Q: One glutamate on a target helix sits ringed by side chains from both antibody chains. What surrounds it? The target is a bacterial carboxymuconolactone decarboxylase-like domain-containing protein.

Target: MPANDPYSAIYEELIGFVPPRIQHRIRVGLETDPELLEVVEKVREKAMYPDCFDTKTAQLILFAVLISHISPASEYHARGAVRAGATKEELHAVAGLAFLFRGLPAFNLAAEMINKIFDEGSQRDT

Starting Fv: VH: QVQLVQSGAEVKKPGASVKVSCKAFGYNFTTSNIHWVRQAPGQGLEWVGWIVIFPSDTRYAQKFQGRVTMTRDTSISTAYMELSRLRSDDTAVYYCARFNLQHILLGLDYWGQGTMVTVSS VL: DIQMTQSPSSVSASVGDRVTIACQASQSVSDYLNWYQQRPGKAPQLLIYKASRLQSGVPSRFSGSGSGTDFTLTINSLQPEDFATYYCQQSRFLPRTFGGGTKLEIK

Predicted structure:
């Protein structure tokens, strides 16, 4: 459900939707402490989109970090990476890097996310 | 070199539809979104909407909701905007413009040459 | 919708002059403010994004400033190719909205 708030549009443009957990954080923040929400979103923007990395590189790194935490938020960053030009091969290579230090649970999560994203794209384009 | 090339001028009667194309060159089409912006003769710029190229998703300004459809064909790197139930006040130059997903803090960095749509009774 | 008000609507200036164009948003857009240049008969071209960052290839005589509701585009040492219409655009809210434009004319 798109809201015309100042924070949602970037997620929609970057990944095609606003993830439910992020919708909750934005809503609670707007209702409770809009100043804190503003600061949090500025810090996220600054850290996530540094001038020294293109978006693809930053999203691939975040994918590696989040699969290593076994976080379902890894999906957002895989989608962001693909939309910024990452290939299936690149995502799989990142999964292999995470595997070296986090083991098969990270690799299994990554593989699930990769298949989910590329199976969707294949169905829509055929 | 990044380039957006649009289809040619169109003359339509009120009530008709128009479909404008925007073909992308010089970059991976799926790493960007396409915005559509129009400009009535002698007037300023008005945002019509965007299409997220992959996966496909759209947002339209409310004034166009129900009359505009944005689509794309990734196999030929082309975005489309179709505007239906045309009125004389839809007469404008329609631009496509790129939002680069690899540098999401940028504005609309490359624009097509524009397509003049004239709606006359 | 966020109203974007530009002033002045037109300005006459000479080559070498310093020109300042103002843009005001009806509510805070933070630093999500872009500036475009449109030469007669041409598509707009991006000059400034995020209020103050120069797009690649844009001469350093262009600068942008502001945050929140009040923004300024400055052109130092005006050149013949700078005579055009300039638009601000907010990118914080949907729909995206543009200012009414400022036409910069040769004196």
């Amino acid at each position: 459900m798109p809201a015309n708030d100042p924070y949602s549009a970037i997620y929609e443009e970057l990944i095609g939707f606003v993830p439910p957990r992020i919708q909750h954080r934005i809503r609670v923040g707007l209702e409770t402490d809009p100043e804190l929400l503003e600061v949090v979103e500025k810090v996220r923007e600054k850290a996530m989109y540094p001038d020294c990395f293109d978006t693809k590189t930053a999203q691939l790194i975040l994918f590696a970090v989040l699969i290593s935490h076994i976080s379902p938020a890894s999906e957002y960053h895989a989608r962001g990476a693909v939309r910024a030009g990452a290939t299936k091969e690149e995502l799989h290579a990142v999964a292999g890097l995470a595997f070296l230090f986090r083991g098969l649970p990270a690799f299994n999560l990554a593989a699930e996310m990769i298949n989910k994203i590329f199976d969707e794209g294949s169905q829509r384009d055929t | 070199q990044v380039q957006l090339v649009q289809s040619g001028a169109e003359v339509k009667k009120p009530g008709a539809s128009v479909k404008v194309s925007c073909k992308a060159f010089g970059y991976n089409f799926t790493t960007s979104n396409i915005h559509w912006v129009r400009q009535a003769p002698g007037q300023g710029l008005e945002w019509v909407g965007w299409i997220v190229i992959f996966p496909s998703d759209t947002r339209y300004a409310q004034k166009f909701q129900g009359r505009v459809t944005m689509t794309r064909d990734t196999s030929i790197s082309t975005a489309y905007m179709e505007l239906s139930r045309l009125r004389s006040d839809d007469t404008a130059v329609y631009y496509c413009a790129r939002f680069n997903l690899q540098h999401i803090l940028l504005g609309l960095d490359y624009w097509g040459q524009g397509t003049m749509v004239t709606v006359s009774s | 919708d966020i109203q974007m008000t530009q002033s002045p609507s037109s300005v006459s200036a000479s080559v070498g002059d310093r020109v300042t164009i103002a843009c005001q948003a009806s509510q805070s857009v933070s630093d999500y403010l872009n500036w475009y240049q449109q030469r007669p008969g041409k598509a707009p071209q991006l000059l400034i994004y995020k209020a103050s960052r120069l797009q690649s290839g844009v001469p350093s005589r262009f600068s942008g400033s502001g945050s929140g509701t009040d923004f300024t585009l400055t052109i130092n040492s005006l050149q013949p190719e700078d005579f055009a219409t300039y638009y601000c655009q907010q990118s914080r809210f949907l729909p995206r909205t543009f200012g009414g434009g400022t036409k910069l004319e040769i004196k």

A: That is E13, met by VH N33, VH H35, VH W50, VH F99 and VL R96. Numbering runs sequentially along each chain, and residues without a VH or VL label are the target's. Every structure and shift in binding here is computed, not measured.

Q: VH H35 hydrogen-bonds to E13, while VL R92 rests on P6 and pairs with E38. What do VH H35E and VL R92H do to the interaction?

A: They are predicted to loosen it greatly, leaving no reliable pose. An acid beside E13 may be repelled, though the swaps aren't separated.

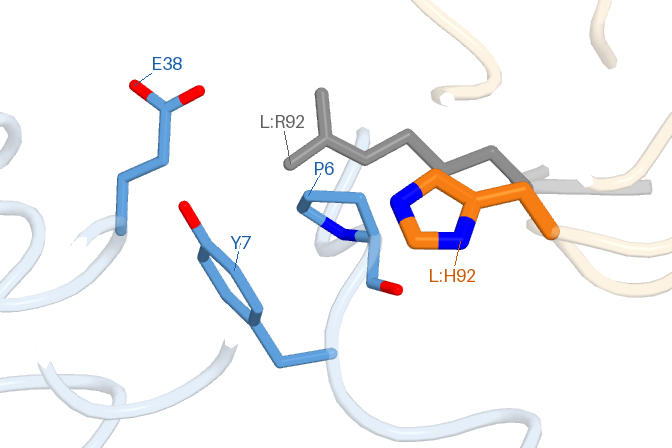
VL R92H near P6, Y7 and E38, with the old side chain gray, the new orange and target residues blue. The close-ups each come from a single predicted structure, whose polar contacts are dashed; the text goes by what most predictions agree on, which may be fewer bonds.

Q: VH V52 touches R83, VL Y32 hydrogen-bonds to E45, and VL F93 lies against P6. Is binding lost with VH V52A, VL Y32K and VL F93Y?

A: No, predicted binding improves, and this becomes the parent sequence, the base for further swaps. VH A52 only grazes R83, VL K32 forms a salt bridge with E45, and VL Y93 covers N4, D5 and P6. Broader coverage of that loop may contribute.

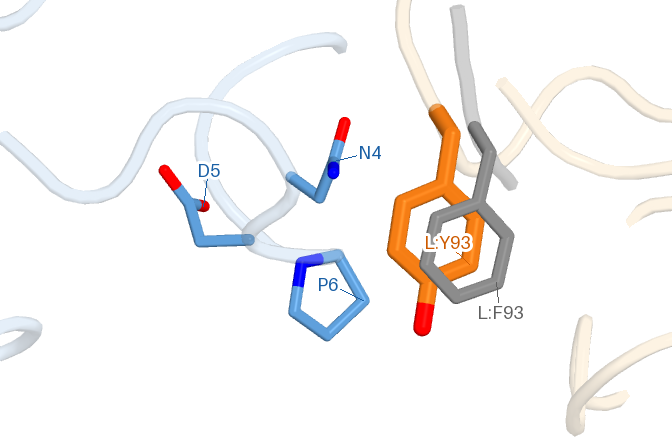
VL F93Y beside N4, D5 and P6.

Q: VH N33 hydrogen-bonds to E13's backbone, VH I104 sits among I10, L14 and Y49, and VL Y93 covers N4 to P6. True or false: VH N33H, VH I104S and VL Y93V strengthen binding.

A: False; predicted binding gets much weaker. No dependable pose emerges, so lost hydrophobic packing is only a guess.

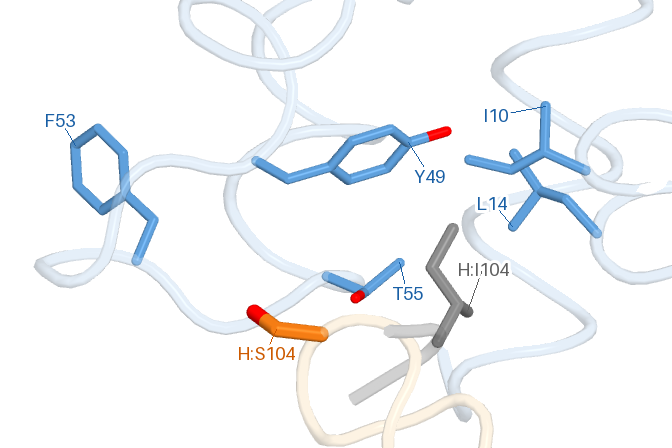
VH I104S laid onto the parent's pose, near I10, L14 and Y49.

Q: VH P55, in CDR-H2, has a backbone hydrogen bond with R83. How does VH P55G compare with the parent sequence?

A: It probably outperforms it, and is carried forward. The glycine makes a backbone hydrogen bond with R124 as VH S56 loses its own, and VH L101 gains contact with L14. Removing proline's rigid ring may let the loop settle better.

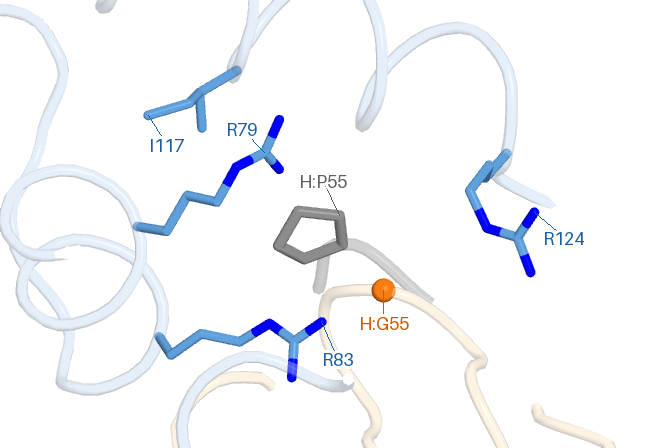
VH P55G near R83 and R124.

Q: VH T30 skims R83, and VH H35 bonds to E13. How does binding shift, if at all, with VH T30E and VH H35Y?

A: Predicted binding hardly shifts, so the parent stays. Tyrosine preserves the E13 hydrogen bond. VH E30 pairs with R124 but lies near D125, so attraction and repulsion may cancel.

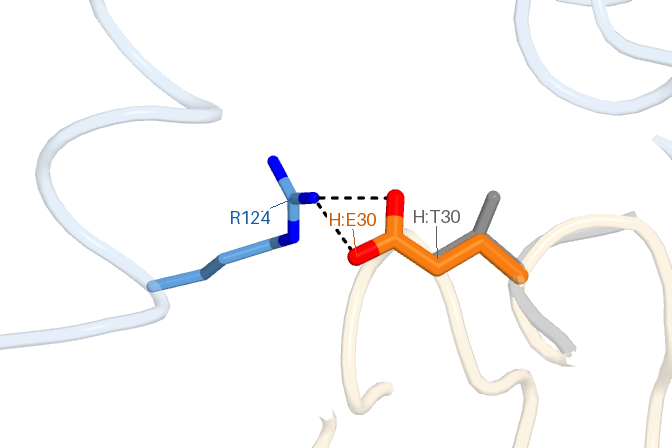
VH T30E beside R124.

Q: VH T30 skims R83, VH G55 bonds to R124, and VL R53 pairs with D51. Any benefit from VH T30W, VH G55W and VL R53W?

A: None; the set is a predicted liability. VH W55 spreads over a patch including R79, V82 and I117, while VH W30 still only skims R83. Losing the D51 salt bridge may outweigh the added packing.

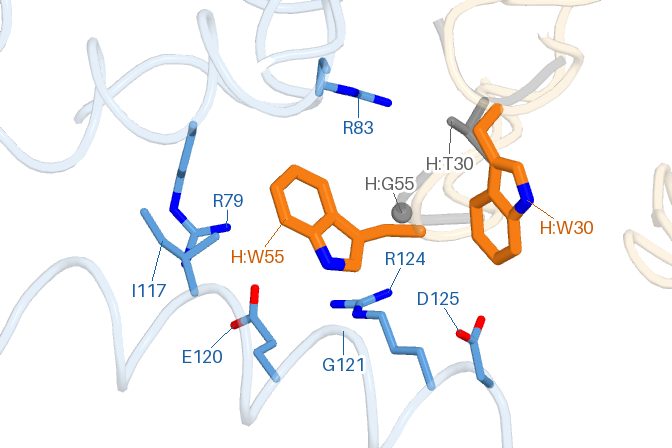
VH G55W and VH T30W near R79, R83, I117 and R124.

Q: VH F54 rests on V82, next to VH G55 and its R124 bond. What do VH F54Y and VH G55F do to the interaction?

A: Nothing notable; the modelled interaction holds, and the parent stays. Both contacts persist, and VH F55 adds packing around R79 and E120, but VH L101 leaves L14. These changes may offset each other.

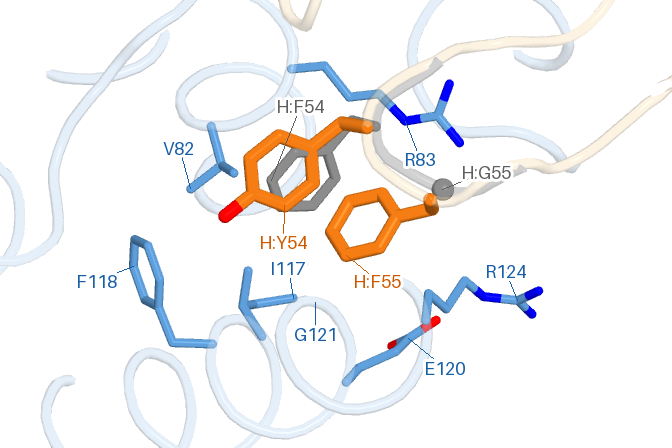
VH G55F and VH F54Y near V82, E120 and R124.

Q: VH H35 bonds to E13, VH D57 pairs with R83, and VH L105 touches Y49. Is binding lost with VH H35R, VH D57H and VH L105V?

A: Yes, predicted binding declines steeply. VH R35 forms a salt bridge with E13, but VH H57 trades R83 for E12 and G16, and VH V105 has no lasting contact. The new ion pair apparently cannot cover those losses, or arginine itself fits poorly.

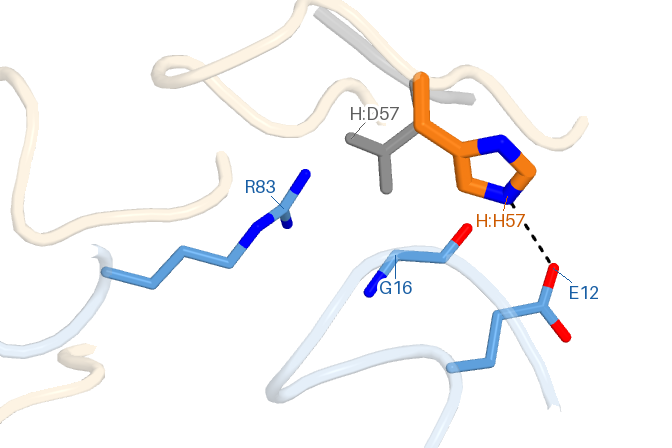
VH D57H among E12, G16 and R83.

Q: VL K32 pairs with E45. True or false: the reversion VL K32Y strengthens binding.

A: False; computed binding is essentially unchanged, and lysine stays. Tyrosine hydrogen-bonds to E45 and lies against it, so either partner seems adequate. The earlier three-swap gain therefore probably owed little to lysine.

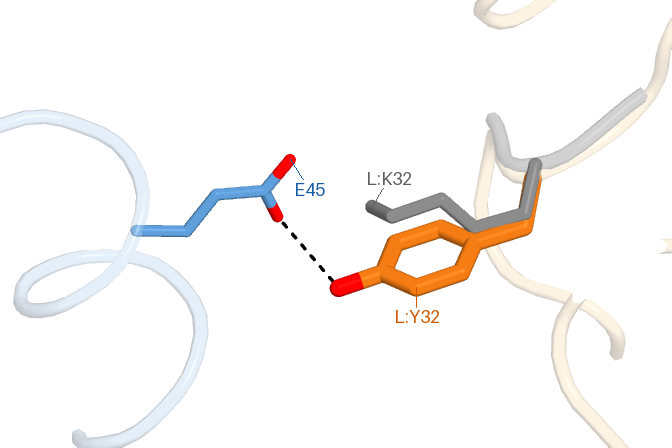
VL K32Y beside E45.

Q: VH W50 lies across E12 and E13, and VH G55 bonds to R124. How do VH W50H and VH G55Y fare against the parent sequence?

A: The variant probably underperforms it by far. VH Y55 adds contacts around I117, but VH H50 merely brushes E12, and VH L101 leaves L14. Histidine may be too small to replace tryptophan's broad face.

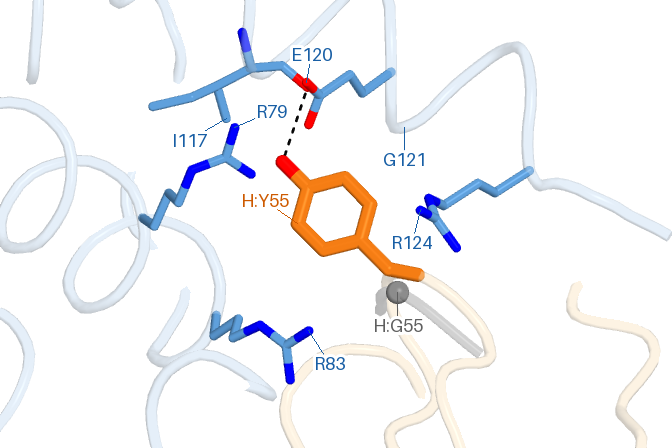
VH G55Y near I117, E120 and R124.

Q: VH F99 touches E13, VH L101 contacts L14, R83 and T55, and VL R53 pairs with D51. Does binding shift with VH F99Y, VH L101W and VL R53H?

A: It shifts sharply downward in the prediction. VH Y99 gains a hydrogen bond to E13 while VH H35 loses its own, VH W101 exchanges R83 for E13, and the D51 bridge disappears. Crowding at E13 or the missing bridge could be responsible.

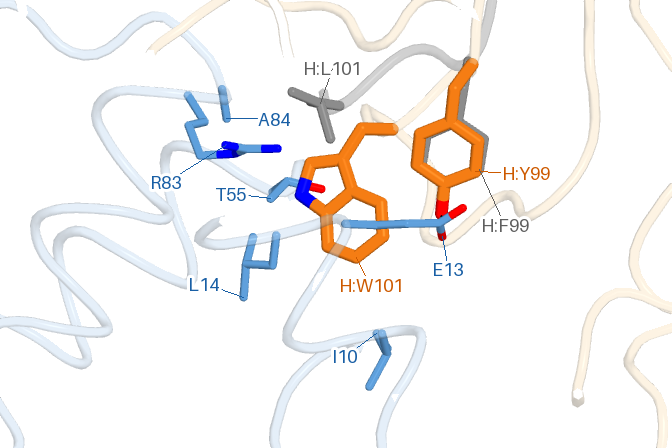
VH L101W and VH F99Y near E13, L14 and R83.

Q: VH R59 pairs with E12, and VL R92 with E38. Any benefit from VH R59N and VL R92S?

A: No predicted benefit, no harm, and the parent stays. Both salt bridges go, while VL S92 still touches P6 and VH L105 reaches E45. These bridges seem dispensable, perhaps because water competes for their charges.

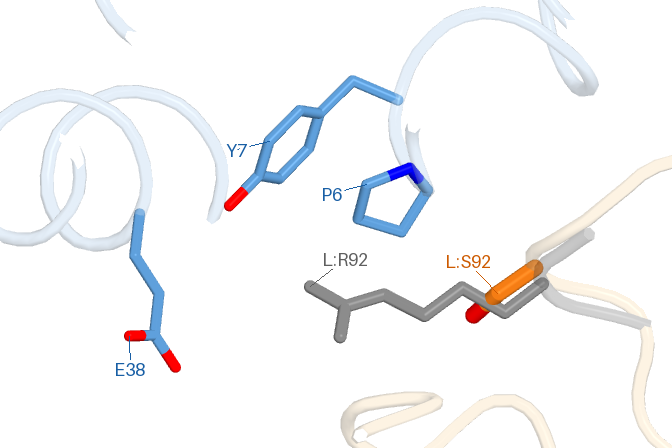
VL R92S near P6, Y7 and E38.

Q: VH D57 pairs with R83, VL R92 with E38, and VL R96 with E13. What do VH D57R, VL R92N and VL R96I do to the interaction?

A: They loosen the modelled interaction severely. Those bridges vanish, VH R57 meets G16 and F17, and VH W50 slips off E13, although VH N33 gains bonds to E13 and R83. A positive charge near R83 and the loss of a polar partner for E13 are both plausible costs.

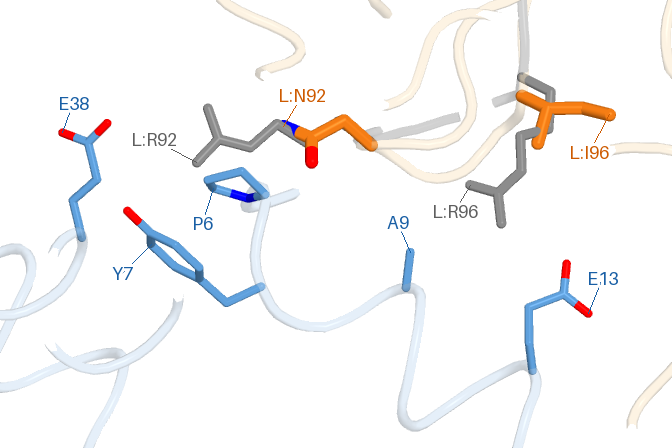
VL R92N and VL R96I near P6, E13 and E38.

Q: Is binding lost with VL R92N alone, replacing the arginine against P6 and E38?

A: Yes, predicted binding declines. Asparagine only brushes D5, P6 and A9, VH H35 loses its E13 bond, and VL Y93 leaves N4. The serine variant held up without the E38 bridge, so poorer packing and these knock-on changes are likelier causes.

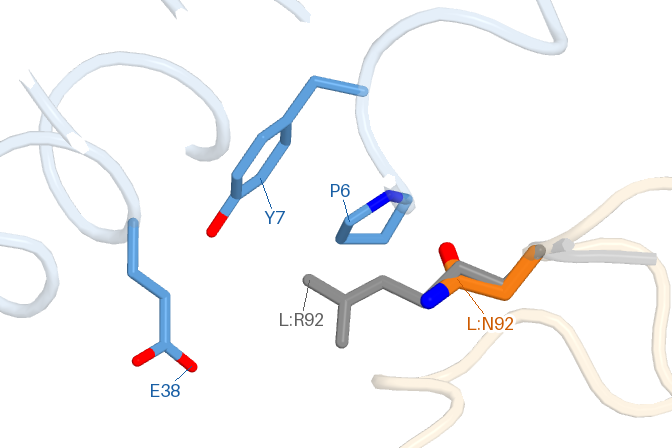
VL R92N near P6, Y7 and E38.

Q: VH I104 nestles against I10, L14 and Y49, while VH G107 has no stable contact. True or false: VH I104R and VH G107A strengthen binding.

A: False; predicted binding gets far weaker. Arginine keeps Y49 but leaves I10 and L14 to pair with E45, and VH L101 loses its backbone bond with T55. The greasy patch probably suits isoleucine better, though alanine could also strain CDR-H3.

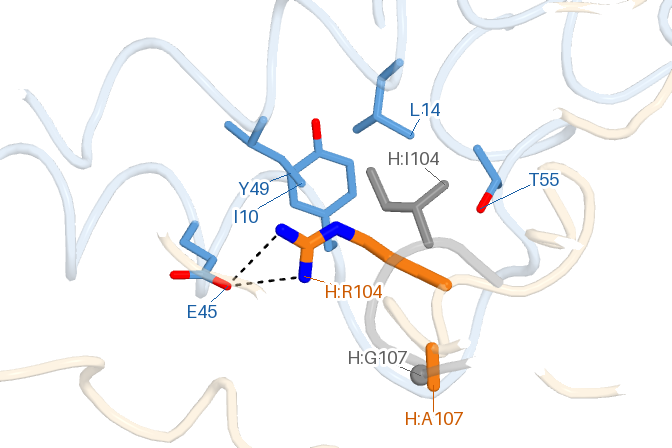
VH I104R and VH G107A near I10, L14, E45 and Y49.

Q: VH G55 bonds to R124, VL K32 pairs with E45, and VL Y93 covers N4 to P6. How do VH G55Y, VL K32I and VL Y93L compare with the parent sequence?

A: They probably fall far short of it. Without a trustworthy pose, contacts cannot explain why, though isoleucine offers E45 no polar partner.

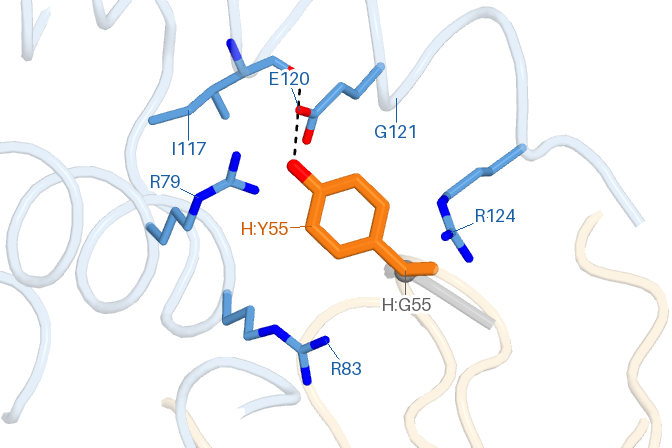
VH G55Y near R83, I117 and R124.

Q: VH F99 rests on E13, and VL R96 forms a salt bridge with it. How does binding shift, if at all, with VH F99Y and VL R96Y?

A: It shifts upward in the prediction, and both swaps are kept. Both rings press against E13, and VL Y96 hydrogen-bonds to it. VH N33 gains a bond to E13, VH H103 meets D54, and VH I104 adds a backbone bond with T55. A snug, polar enclosure may suit this glutamate better than an ion pair, but neither swap is isolated.

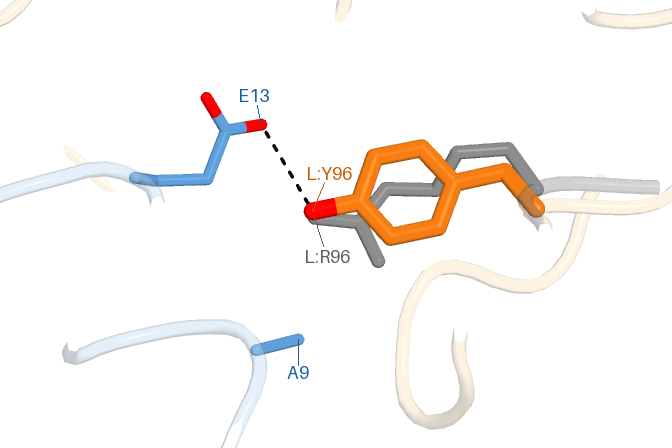
VL R96Y beside A9 and E13.

Q: Which design comes out best?

A: The one carrying VH V52A, VH P55G, VH F99Y, VL Y32K, VL F93Y and VL R96Y. It is predicted to bind far better than the start, with moderate confidence in its interface.

Its sequence: VH: QVQLVQSGAEVKKPGASVKVSCKAFGYNFTTSNIHWVRQAPGQGLEWVGWIAIFGSDTRYAQKFQGRVTMTRDTSISTAYMELSRLRSDDTAVYYCARYNLQHILLGLDYWGQGTMVTVSS VL: DIQMTQSPSSVSASVGDRVTIACQASQSVSDKLNWYQQRPGKAPQLLIYKASRLQSGVPSRFSGSGSGTDFTLTINSLQPEDFATYYCQQSRYLPYTFGGGTKLEIK

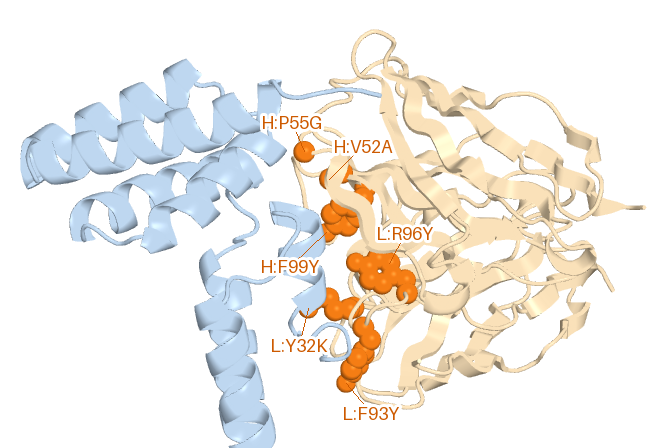
The final complex, with the target pale blue, the binder pale orange and side chains that differ from the start as orange spheres.

Q: What does this target want from a binder?

A: The predictions favor enclosing E13 with aromatic rings at VH 50, VH 99 and VL 96, and hydrogen bonds from VH N33, VH H35 and VL Y96. They favor aliphatic side chains at VH 101 and VH 104 against the I10, L14 and Y49 patch, with CDR-H3 backbone bonds to T55. Around that core, they lean toward glycine at VH 55, tyrosine at VL 93, lysine or tyrosine at VL 32, and keeping the salt bridges from VH D57 to R83 and VL R53 to D51.

They disfavor asparagine at VL 92 and, less certainly because the swaps come grouped, an acid facing E13, a smaller ring at VH 50 and polar residues at VH 104. Extra contact alone is a poor guide: no variant with a bulky ring at VH 55 is predicted to beat its glycine parent.